The target is the bacterial biotin carrier protein MADF.

Target sequence: MSTEVKSPIPGKIVEILVNVGDQVAEDEEIIVMEAMKMKNPVYSTAAGSVQEIKVKEGEEVNEDQVLVVLG

Starting nanobody, numbered sequentially along the chain: EVQLLESGGGLVQPGGSLRLSCAASGRTFSIKLMGWFRQAPGKGREFVATIRWNSGKTYYGDSVKGRFTISRDNSKNTAYLQMNSLRAEDTAVYYCAAADRPVSSYNFEERANYWGQGTQVTVSS

The predicted pose of the binder on its target:
């Protein structure tokens, strides 16, 4: 069963804190975004292993865009 | 637990170069970030550079960007800080730090789990 972690807001990806293969816990900070000059953390919605990172630092993303896939 | 062993400090002339090393030992498989902070006498601790261990992505403090380069050798669990074009204001004790959880470069100082004892870098004419 995989879980998609989605962007809660439109904005720019500032930092990606995890790599494919990393174990993450629920509510662990995994990405930092910037919207309207404010840094906004994105938290994992589930525990799991990072299977795929679908974005890059510097990329503009939309609300609900899939950022990370967990397994 | 992780232990950090720092080396490479010393006395250097302005415009010169030094290379710092920070070797990690112990449970090193957990390391996510390594990097350096520095503290000059009477001043607060300043972020210098950090590297994400698995990806190799690097981040630099504004005062050192373009002059310092952080790198790592995964096989030796060692991070390196190449410091070029050194200036008097680079004089400080340099502290290696590491985190064993995902943490942003902005939160690294607060969230670092392991710290070295520090190495003195003195830039003097």
């Amino acid at each position: 069963m995989s879980t998609e972690v989605k962007s809660p807001i439109p904005g720019k990806i500032v930092e990606i804190l995890v790599n494919v293969g990393d174990q993450v816990a629920e509510d662990e900070e995994i990405i930092v975004m910037e919207a309207m000059k404010m840094k906004n953390p994105v938290y994992s919605t589930a525990a799991g292993s990072v299977q795929e990172i679908k974005v890059k630092e510097g990329e503009e993303v939309n609300e609900d865009q899939v950022l990370v896939v967990l397994g | 637990e992780v232990q950090l062993l720092e080396s490479g400090g010393g006395l250097v002339q302005p415009g010169g170069s030094l290379r710092l090393s920070c070797a990690a030992s112990g449970r090193t498989f957990s390391i996510k970030l390594m990097g350096w902070f520095r503290q000059a006498p009477g001043k607060g601790r300043e972020f210098v550079a950090t590297i994400r261990w698995n990806s190799g992505k690097t981040y630099y403090g504004d005062s050192v960007k373009g002059r310092f380069t952080i790198s790592r050798d995964n096989s030796k669990n060692t991070a390196y800080l190449q410091m070029n074009s050194l200036r008097a204001e680079d004089t400080a004790v340099y502290y290696c730090a590491a985190a064993d959880r995902p943490v942003s470069s902005y939160n690294f100082e607060e969230r670092a789990n392991y710290w070295g004892q520090g190495t003195q870098v003195t830039v003097s004419s």

All structures and changes in binding described here are computational predictions, not experimental observations.

## Design 1

In the binder's CDR2, R52 forms a salt bridge with target E15, hydrogen-bonds to the I16 backbone and rests against L17, while S55 only grazes N19. What follows from R to M at position 52 and S to Q at position 55?

The design ranks lower than the starting nanobody, which remains the template. The model cannot place it reliably on the target. Losing arginine's polar contacts may matter, but neither mutation is tested alone.

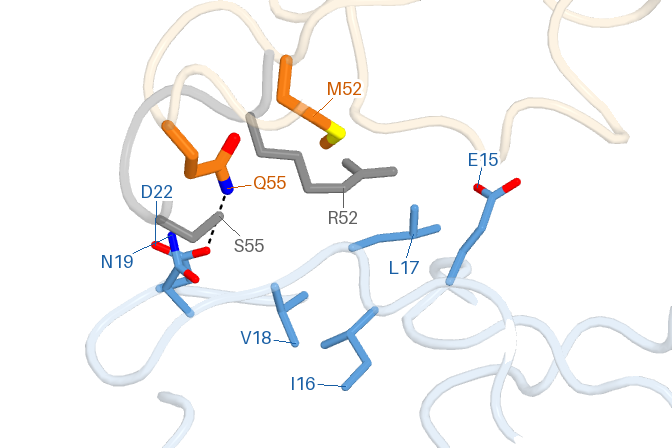
R to M at position 52 and S to Q at position 55 near target E15, I16, L17 and N19, with old side chains gray, new ones orange and target residues blue. Only one of the repeated predictions is pictured each time, with dashes for its possible hydrogen bonds; some don't hold up in repeat predictions, and the text doesn't count them.

## Design 2

The binder's S104, in CDR3, lightly brushes target E15, L17 and V32. How does S to H at position 104 fare?

The calculation disfavors it and finds no dependable binding arrangement. A ring may need more room than serine's site offers.

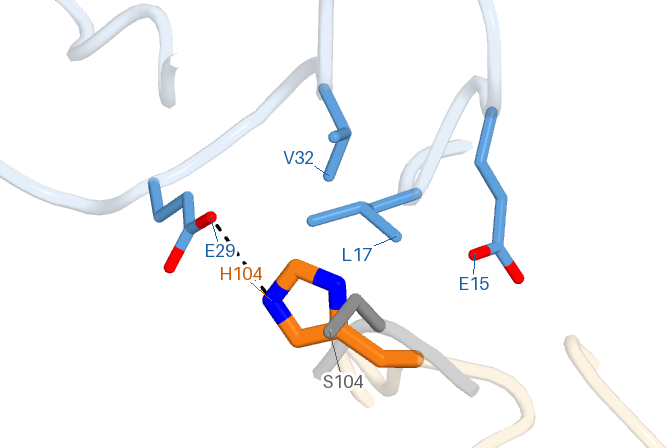
S to H at position 104, with target E15, L17, E29 and V32.

## Design 3

Binder K57 forms a salt bridge with the target's E57, and binder Y59 hydrogen-bonds to that glutamate while lying against E15. What comes of K to Y at position 57 with Y to R at position 59?

The ranking is about the same, and the template is kept. Y57 lies against both glutamates, whereas R59 finds no lasting partner. Binder R52 gains contact with E15, and N54 loses its hydrogen bond to target D22. The new tyrosine may partly stand in for the old one.

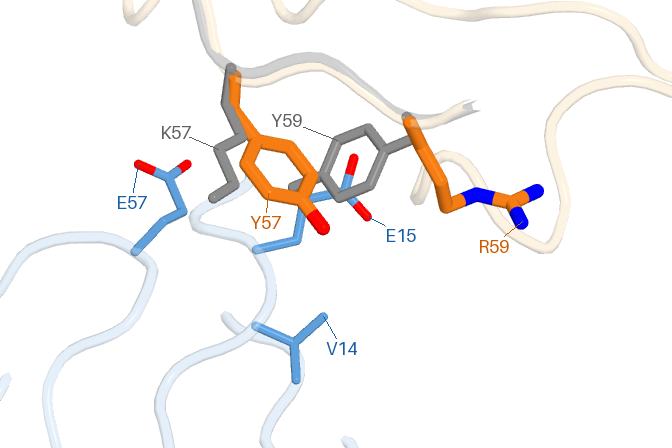
K to Y at position 57 and Y to R at position 59 near target V14, E15 and E57, with the old binder laid onto the new pose.

## Design 4

With binder Y59 again touching target E15 and hydrogen-bonding to E57, what does Y to K at position 59 do alone?

Predicted binding is essentially unchanged, so the template stays. K59 keeps the contact with E15 but lacks the hydrogen bond, which suggests that this bond contributes little here.

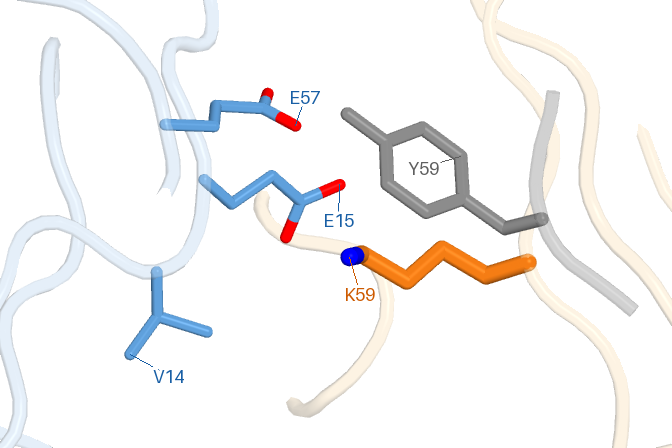
Y to K at position 59, with target V14, E15 and E57.

## Design 5

In CDR3, binder S105 hydrogen-bonds to target E15 through both backbone and side chain. What is the effect of S to R at position 105?

This design is expected to be a stronger binder and becomes the template. R105 itself has no persistent target contact, but the interface shifts. Binder Y59 now hydrogen-bonds to E15, and S104 to E29. Binder R52 leaves L17, and N54 leaves N19 and D22. The gain may come from this rearrangement or from added positive charge near an acidic surface.

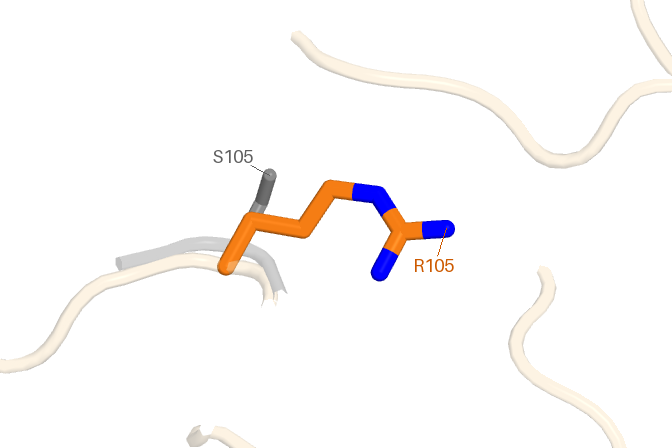
S to R at position 105, with the old binder laid onto the new pose and no target residue close enough to draw.

## Design 6

Binder Y59 now hydrogen-bonds to target E15, and binder Y106 leans on K39. How do Y to F at position 59 and Y to R at position 106 compare with the template?

Together they rank lower, and the modelled complex is uncertain. Phenylalanine lacks the hydroxyl for the hydrogen bond, and arginine would bring a positive charge near K39. Either could be responsible.

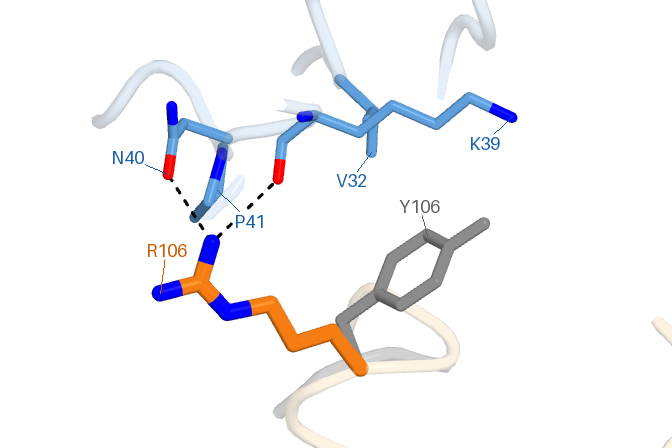
Y to R at position 106, with target V32, K39, N40 and P41.

## Design 7

The binder's V103, in CDR3, makes only glancing contact with target L17 and E29. What happens with V to M at position 103?

The design is expected to be a much weaker binder, and no reliable complex emerges. Valine's sparse contacts do not explain so large a drop. Its compact shape may help set the loop's conformation.

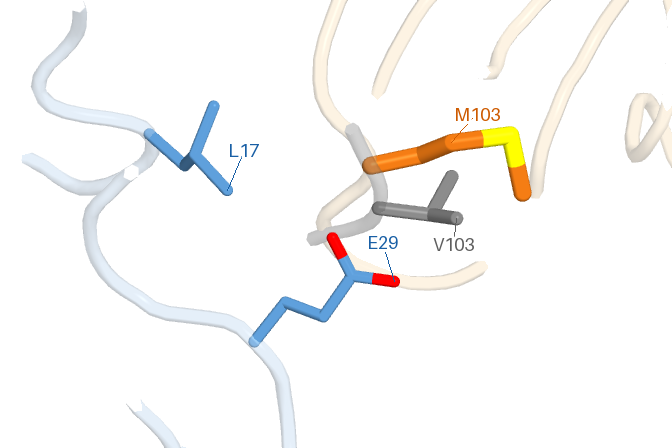
V to M at position 103, with target L17 and E29.

## Design 8

At the same binder site, just within reach of target L17 and E29, what about V to L at position 103?

It ranks far lower, again without a trustworthy placement. Methionine and leucine are both hydrophobic, but both are longer than valine and lack its branch next to the backbone. Shape therefore seems to matter more than hydrophobicity.

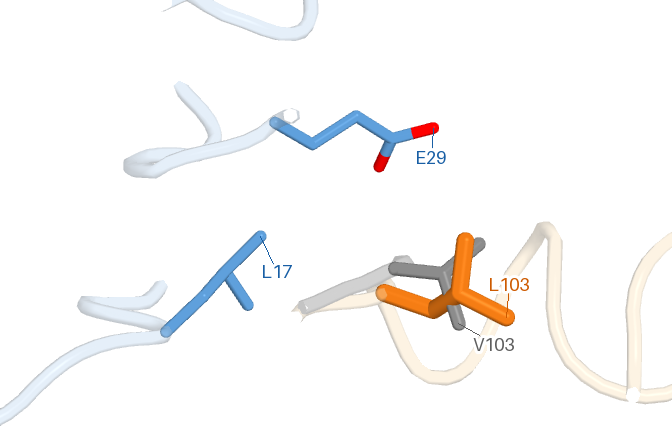
V to L at position 103, with target L17 and E29.

## Design 9

In the template, binder R52 forms a salt bridge with target E15, and binder P102 sits against V18. What results from R to I at position 52 with P to L at position 102?

The calculation strongly favors the pair, and this becomes the template. I52 makes hydrophobic contact with L17. L102 lies against E28 and E29, and its backbone hydrogen-bonds to E28 and to the backbone of E29. Binder K32 switches its salt bridge from D22 to E28, and K57 bonds to the backbone of I16 and V18. Binder Y59 loses its bond to E15, and R111 its close packing with E29.

Proline has no backbone NH to donate, so replacing it plausibly lets CDR3 pair with the target's main chain. Still, neither mutation can take the credit alone.

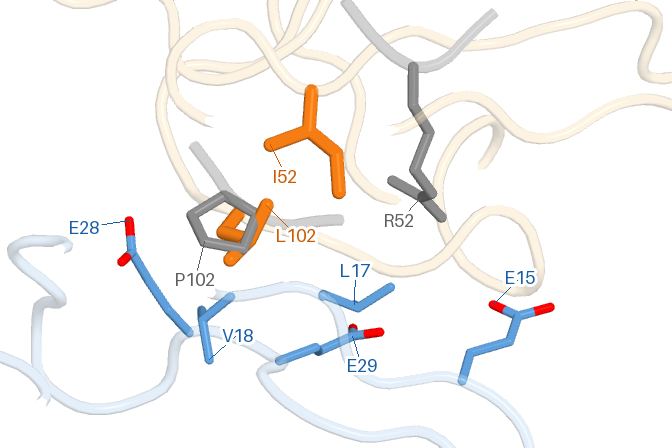
P to L at position 102 and R to I at position 52, with target E15, L17, V18, E28 and E29.

## Design 10

Binder S104 hydrogen-bonds to target E29 through its backbone and its hydroxyl. Where does S to Y at position 104 rank?

It falls far below the template, and the model settles on no clear binding mode. Tyrosine keeps a hydroxyl but holds it much farther out, on a ring that probably crowds the site, as histidine's may have.

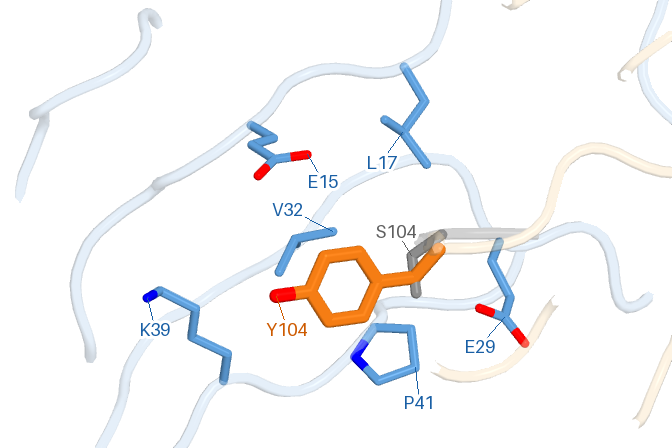
S to Y at position 104, with target E15, L17, E29, V32, K39 and P41.

## Design 11

Binder L102 contacts and hydrogen-bonds to target E28 and E29. Binder R111, also in CDR3, forms a salt bridge with E29 and bonds to the D27 backbone. What do L to N at position 102 and R to I at position 111 do?

Much weaker binding is predicted, with no credible model of the complex. One mutation gives up a hydrophobic side chain and the other a positive charge facing the acidic loop. Their shares of the loss cannot be separated.

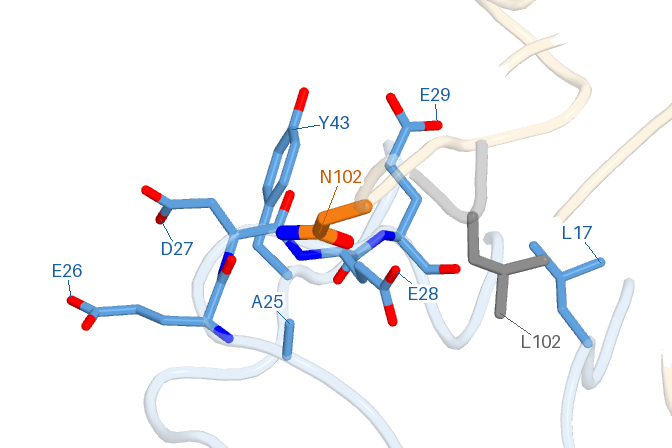
L to N at position 102 near target L17, D27, E28 and E29, with the variant laid onto the earlier design's pose.

## Design 12

Binder S55 skims target L17, N19 and D22, while L102 is seated against E28 and E29. How does the calculation treat S to I at position 55 with L to V at position 102?

The pair is disfavored. I55 touches V18 and N19. V102 meets L17 and keeps the main-chain bond with E29, but loses the bond to E28 and leucine's packing on both glutamates. Binder K57 trades its bonds to V18 and N19 for a salt bridge with target E57. Valine may be too short, or isoleucine may displace K57.

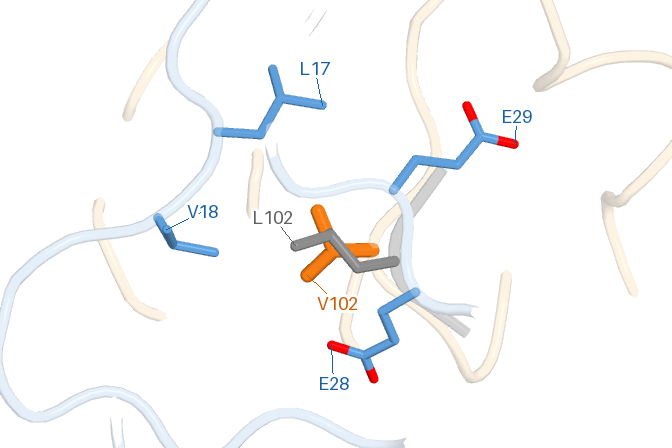
L to V at position 102, with target L17, V18, E28 and E29.

## Design 13

Binder Y59 now lies across target E15 and L17 and bonds to the I16 backbone, and binder V103 rests on E29. What follows from Y to T at position 59 with V to R at position 103?

The design ranks far lower, and its position on the target is unresolved. Arginine might seem suited to E29, but the loss fits the earlier results for longer side chains at 103. Threonine's shorter reach may also contribute.

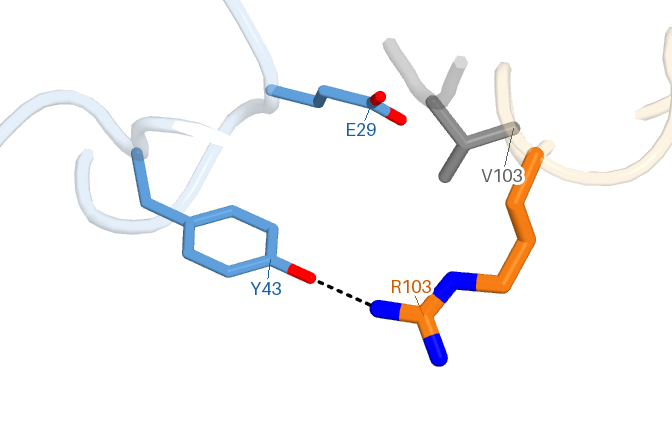
V to R at position 103, with target E29 and Y43.

## Design 14

In the current template, binder R105 forms a salt bridge with target E15. What does the reversion, R to S at position 105, do?

It is expected to give a much weaker binder. S105 recovers its hydrogen bonds to E15, binder Y106 touches E15, and Y59 bonds to target E57, but I52 loses L17. This single mutation shows that the prediction depends on arginine, probably through both its charge and the alignment it supports.

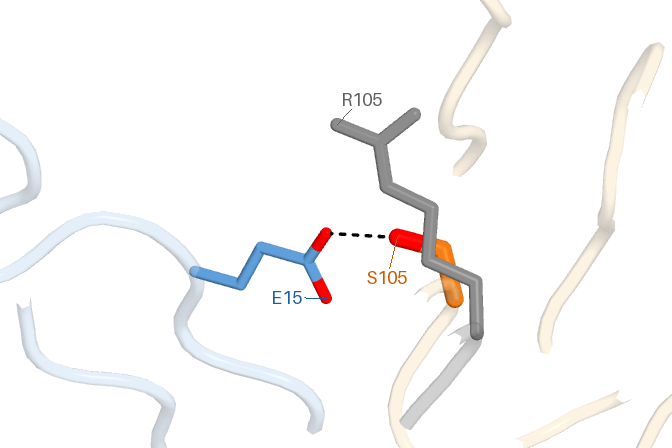
R to S at position 105, with target E15.

## Design 15

Binder R111 pairs with target E29 and hydrogen-bonds to the D27 backbone. How does R to K at position 111 compare?

The two rank about equally, and the template keeps arginine. K111 preserves the salt bridge without the bond to D27, so charge appears to be the more important feature.

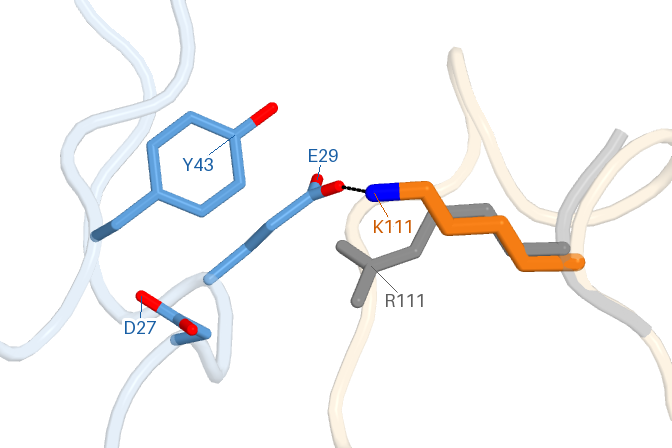
R to K at position 111, with target D27, E29 and Y43.

## Design 16

Binder L102 holds target E28 and E29 through side-chain contact and backbone hydrogen bonds. What is predicted for L to I at position 102?

The calculation has no real preference, so leucine stays. I102 retains the backbone bonds and lies against L17 and E28. Binder K32 and R101 also settle against E28, though R101 loses its bond to the E26 backbone. Either isomer seems adequate when the backbone bonds survive.

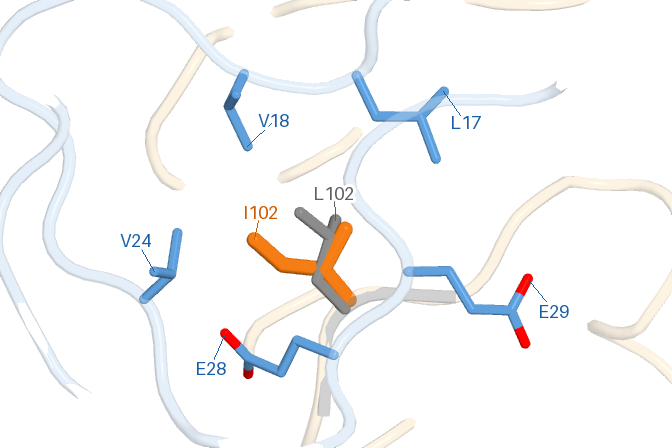
L to I at position 102, with target L17, V18, E28 and E29.

## Design 17

Binder S104 uses both backbone and side chain to bond to target E29. What happens with S to N at position 104?

The calculation strongly disfavors it. Yet N104 keeps both kinds of bond and adds contact with target V32. Binder S55 gains bonds to L17 and N19, and L102 meets L17, while K57 loses its bond to N19 and Y106 leaves V32. These exchanges do not clearly explain the drop, although every replacement tried for serine is larger and ranks lower.

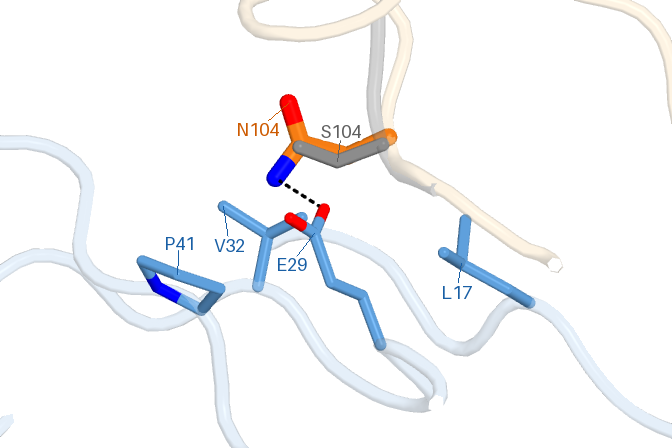
S to N at position 104, with target L17, E29, V32 and P41.

## Design 18

Binder S55 sits at the fringe of target L17, N19 and D22, and Y59 covers E15 and L17 while bonding to the I16 backbone. What comes of S to H at position 55 with Y to V at position 59?

A weaker binder is expected. H55 bonds to the L17 backbone and touches N19, but V59 reaches only E15. As in design 12, binder K57 abandons its bonds to V18 and N19 for target E57. A larger residue at 55 may cause that shift, though losing tyrosine could equally explain the ranking.

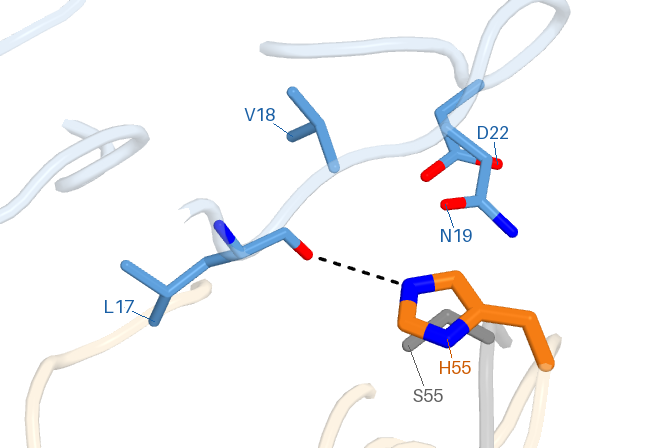
S to H at position 55, with target L17, V18, N19 and D22.

## Design 19

In CDR1, binder K32 forms a salt bridge with target E28, while L102 bonds to E28 and E29 through its backbone. How do K to R at position 32 and L to P at position 102 fare?

They rank far lower, and no convincing complex is found. Arginine keeps the charge, whereas proline removes the backbone NH. Proline is thus the likelier cause, though it is not tested alone.

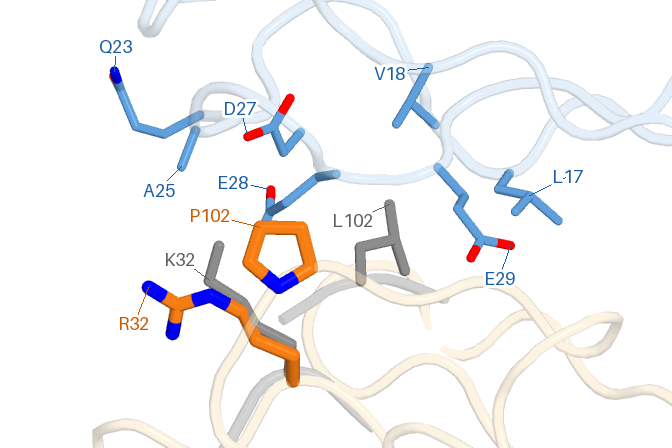
L to P at position 102 and K to R at position 32 near target L17, V18, E28 and E29, with the variant laid onto the earlier design's pose.

## What the predictions favor

The best overall is design 9, which carries R to I at position 52, P to L at position 102 and S to R at position 105. It ranks far above the starting nanobody, and its interface is modelled with confidence.

Final sequence: EVQLLESGGGLVQPGGSLRLSCAASGRTFSIKLMGWFRQAPGKGREFVATIIWNSGKTYYGDSVKGRFTISRDNSKNTAYLQMNSLRAEDTAVYYCAAADRLVSRYNFEERANYWGQGTQVTVSS

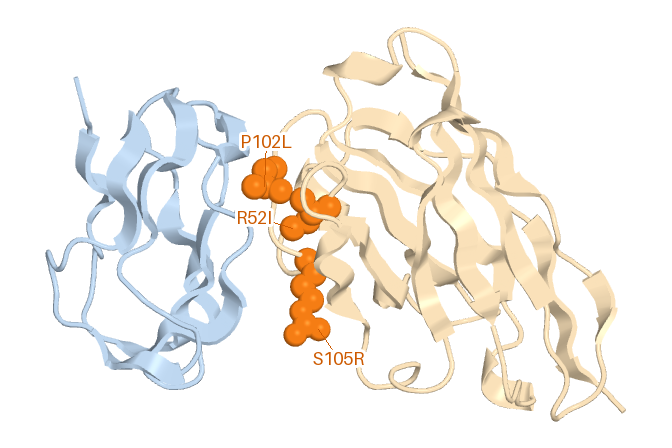
The final complex, with the target pale blue, the binder pale orange and side chains that differ from the start as orange spheres.

The predictions favor a binder that brings positive charge to the target's glutamates: R105 for E15, K32 for E28, and arginine or lysine at 111 for E29. The evidence is clearest for R105.

Along the target's loop from E26 to E29, they favor a close fit by CDR3. This means leucine or isoleucine at 102 with a free backbone NH, a compact valine at 103 and a small serine at 104, with the binder's R101 and N107 adding hydrogen bonds.

On the neighboring surface, binder I52 and Y59 cover target L17, K57 and Y59 bond to exposed backbone, and Y106 lies against V32 and K39. These preferences are less certain, because in the final arrangement those positions are changed only in pairs or not at all.

The clearest things to avoid are larger side chains at binder positions 103 and 104 and a return to serine at 105. Proline, asparagine or valine at 102 and bulkier residues at 55 also appear in lower-ranked designs, though always alongside another mutation.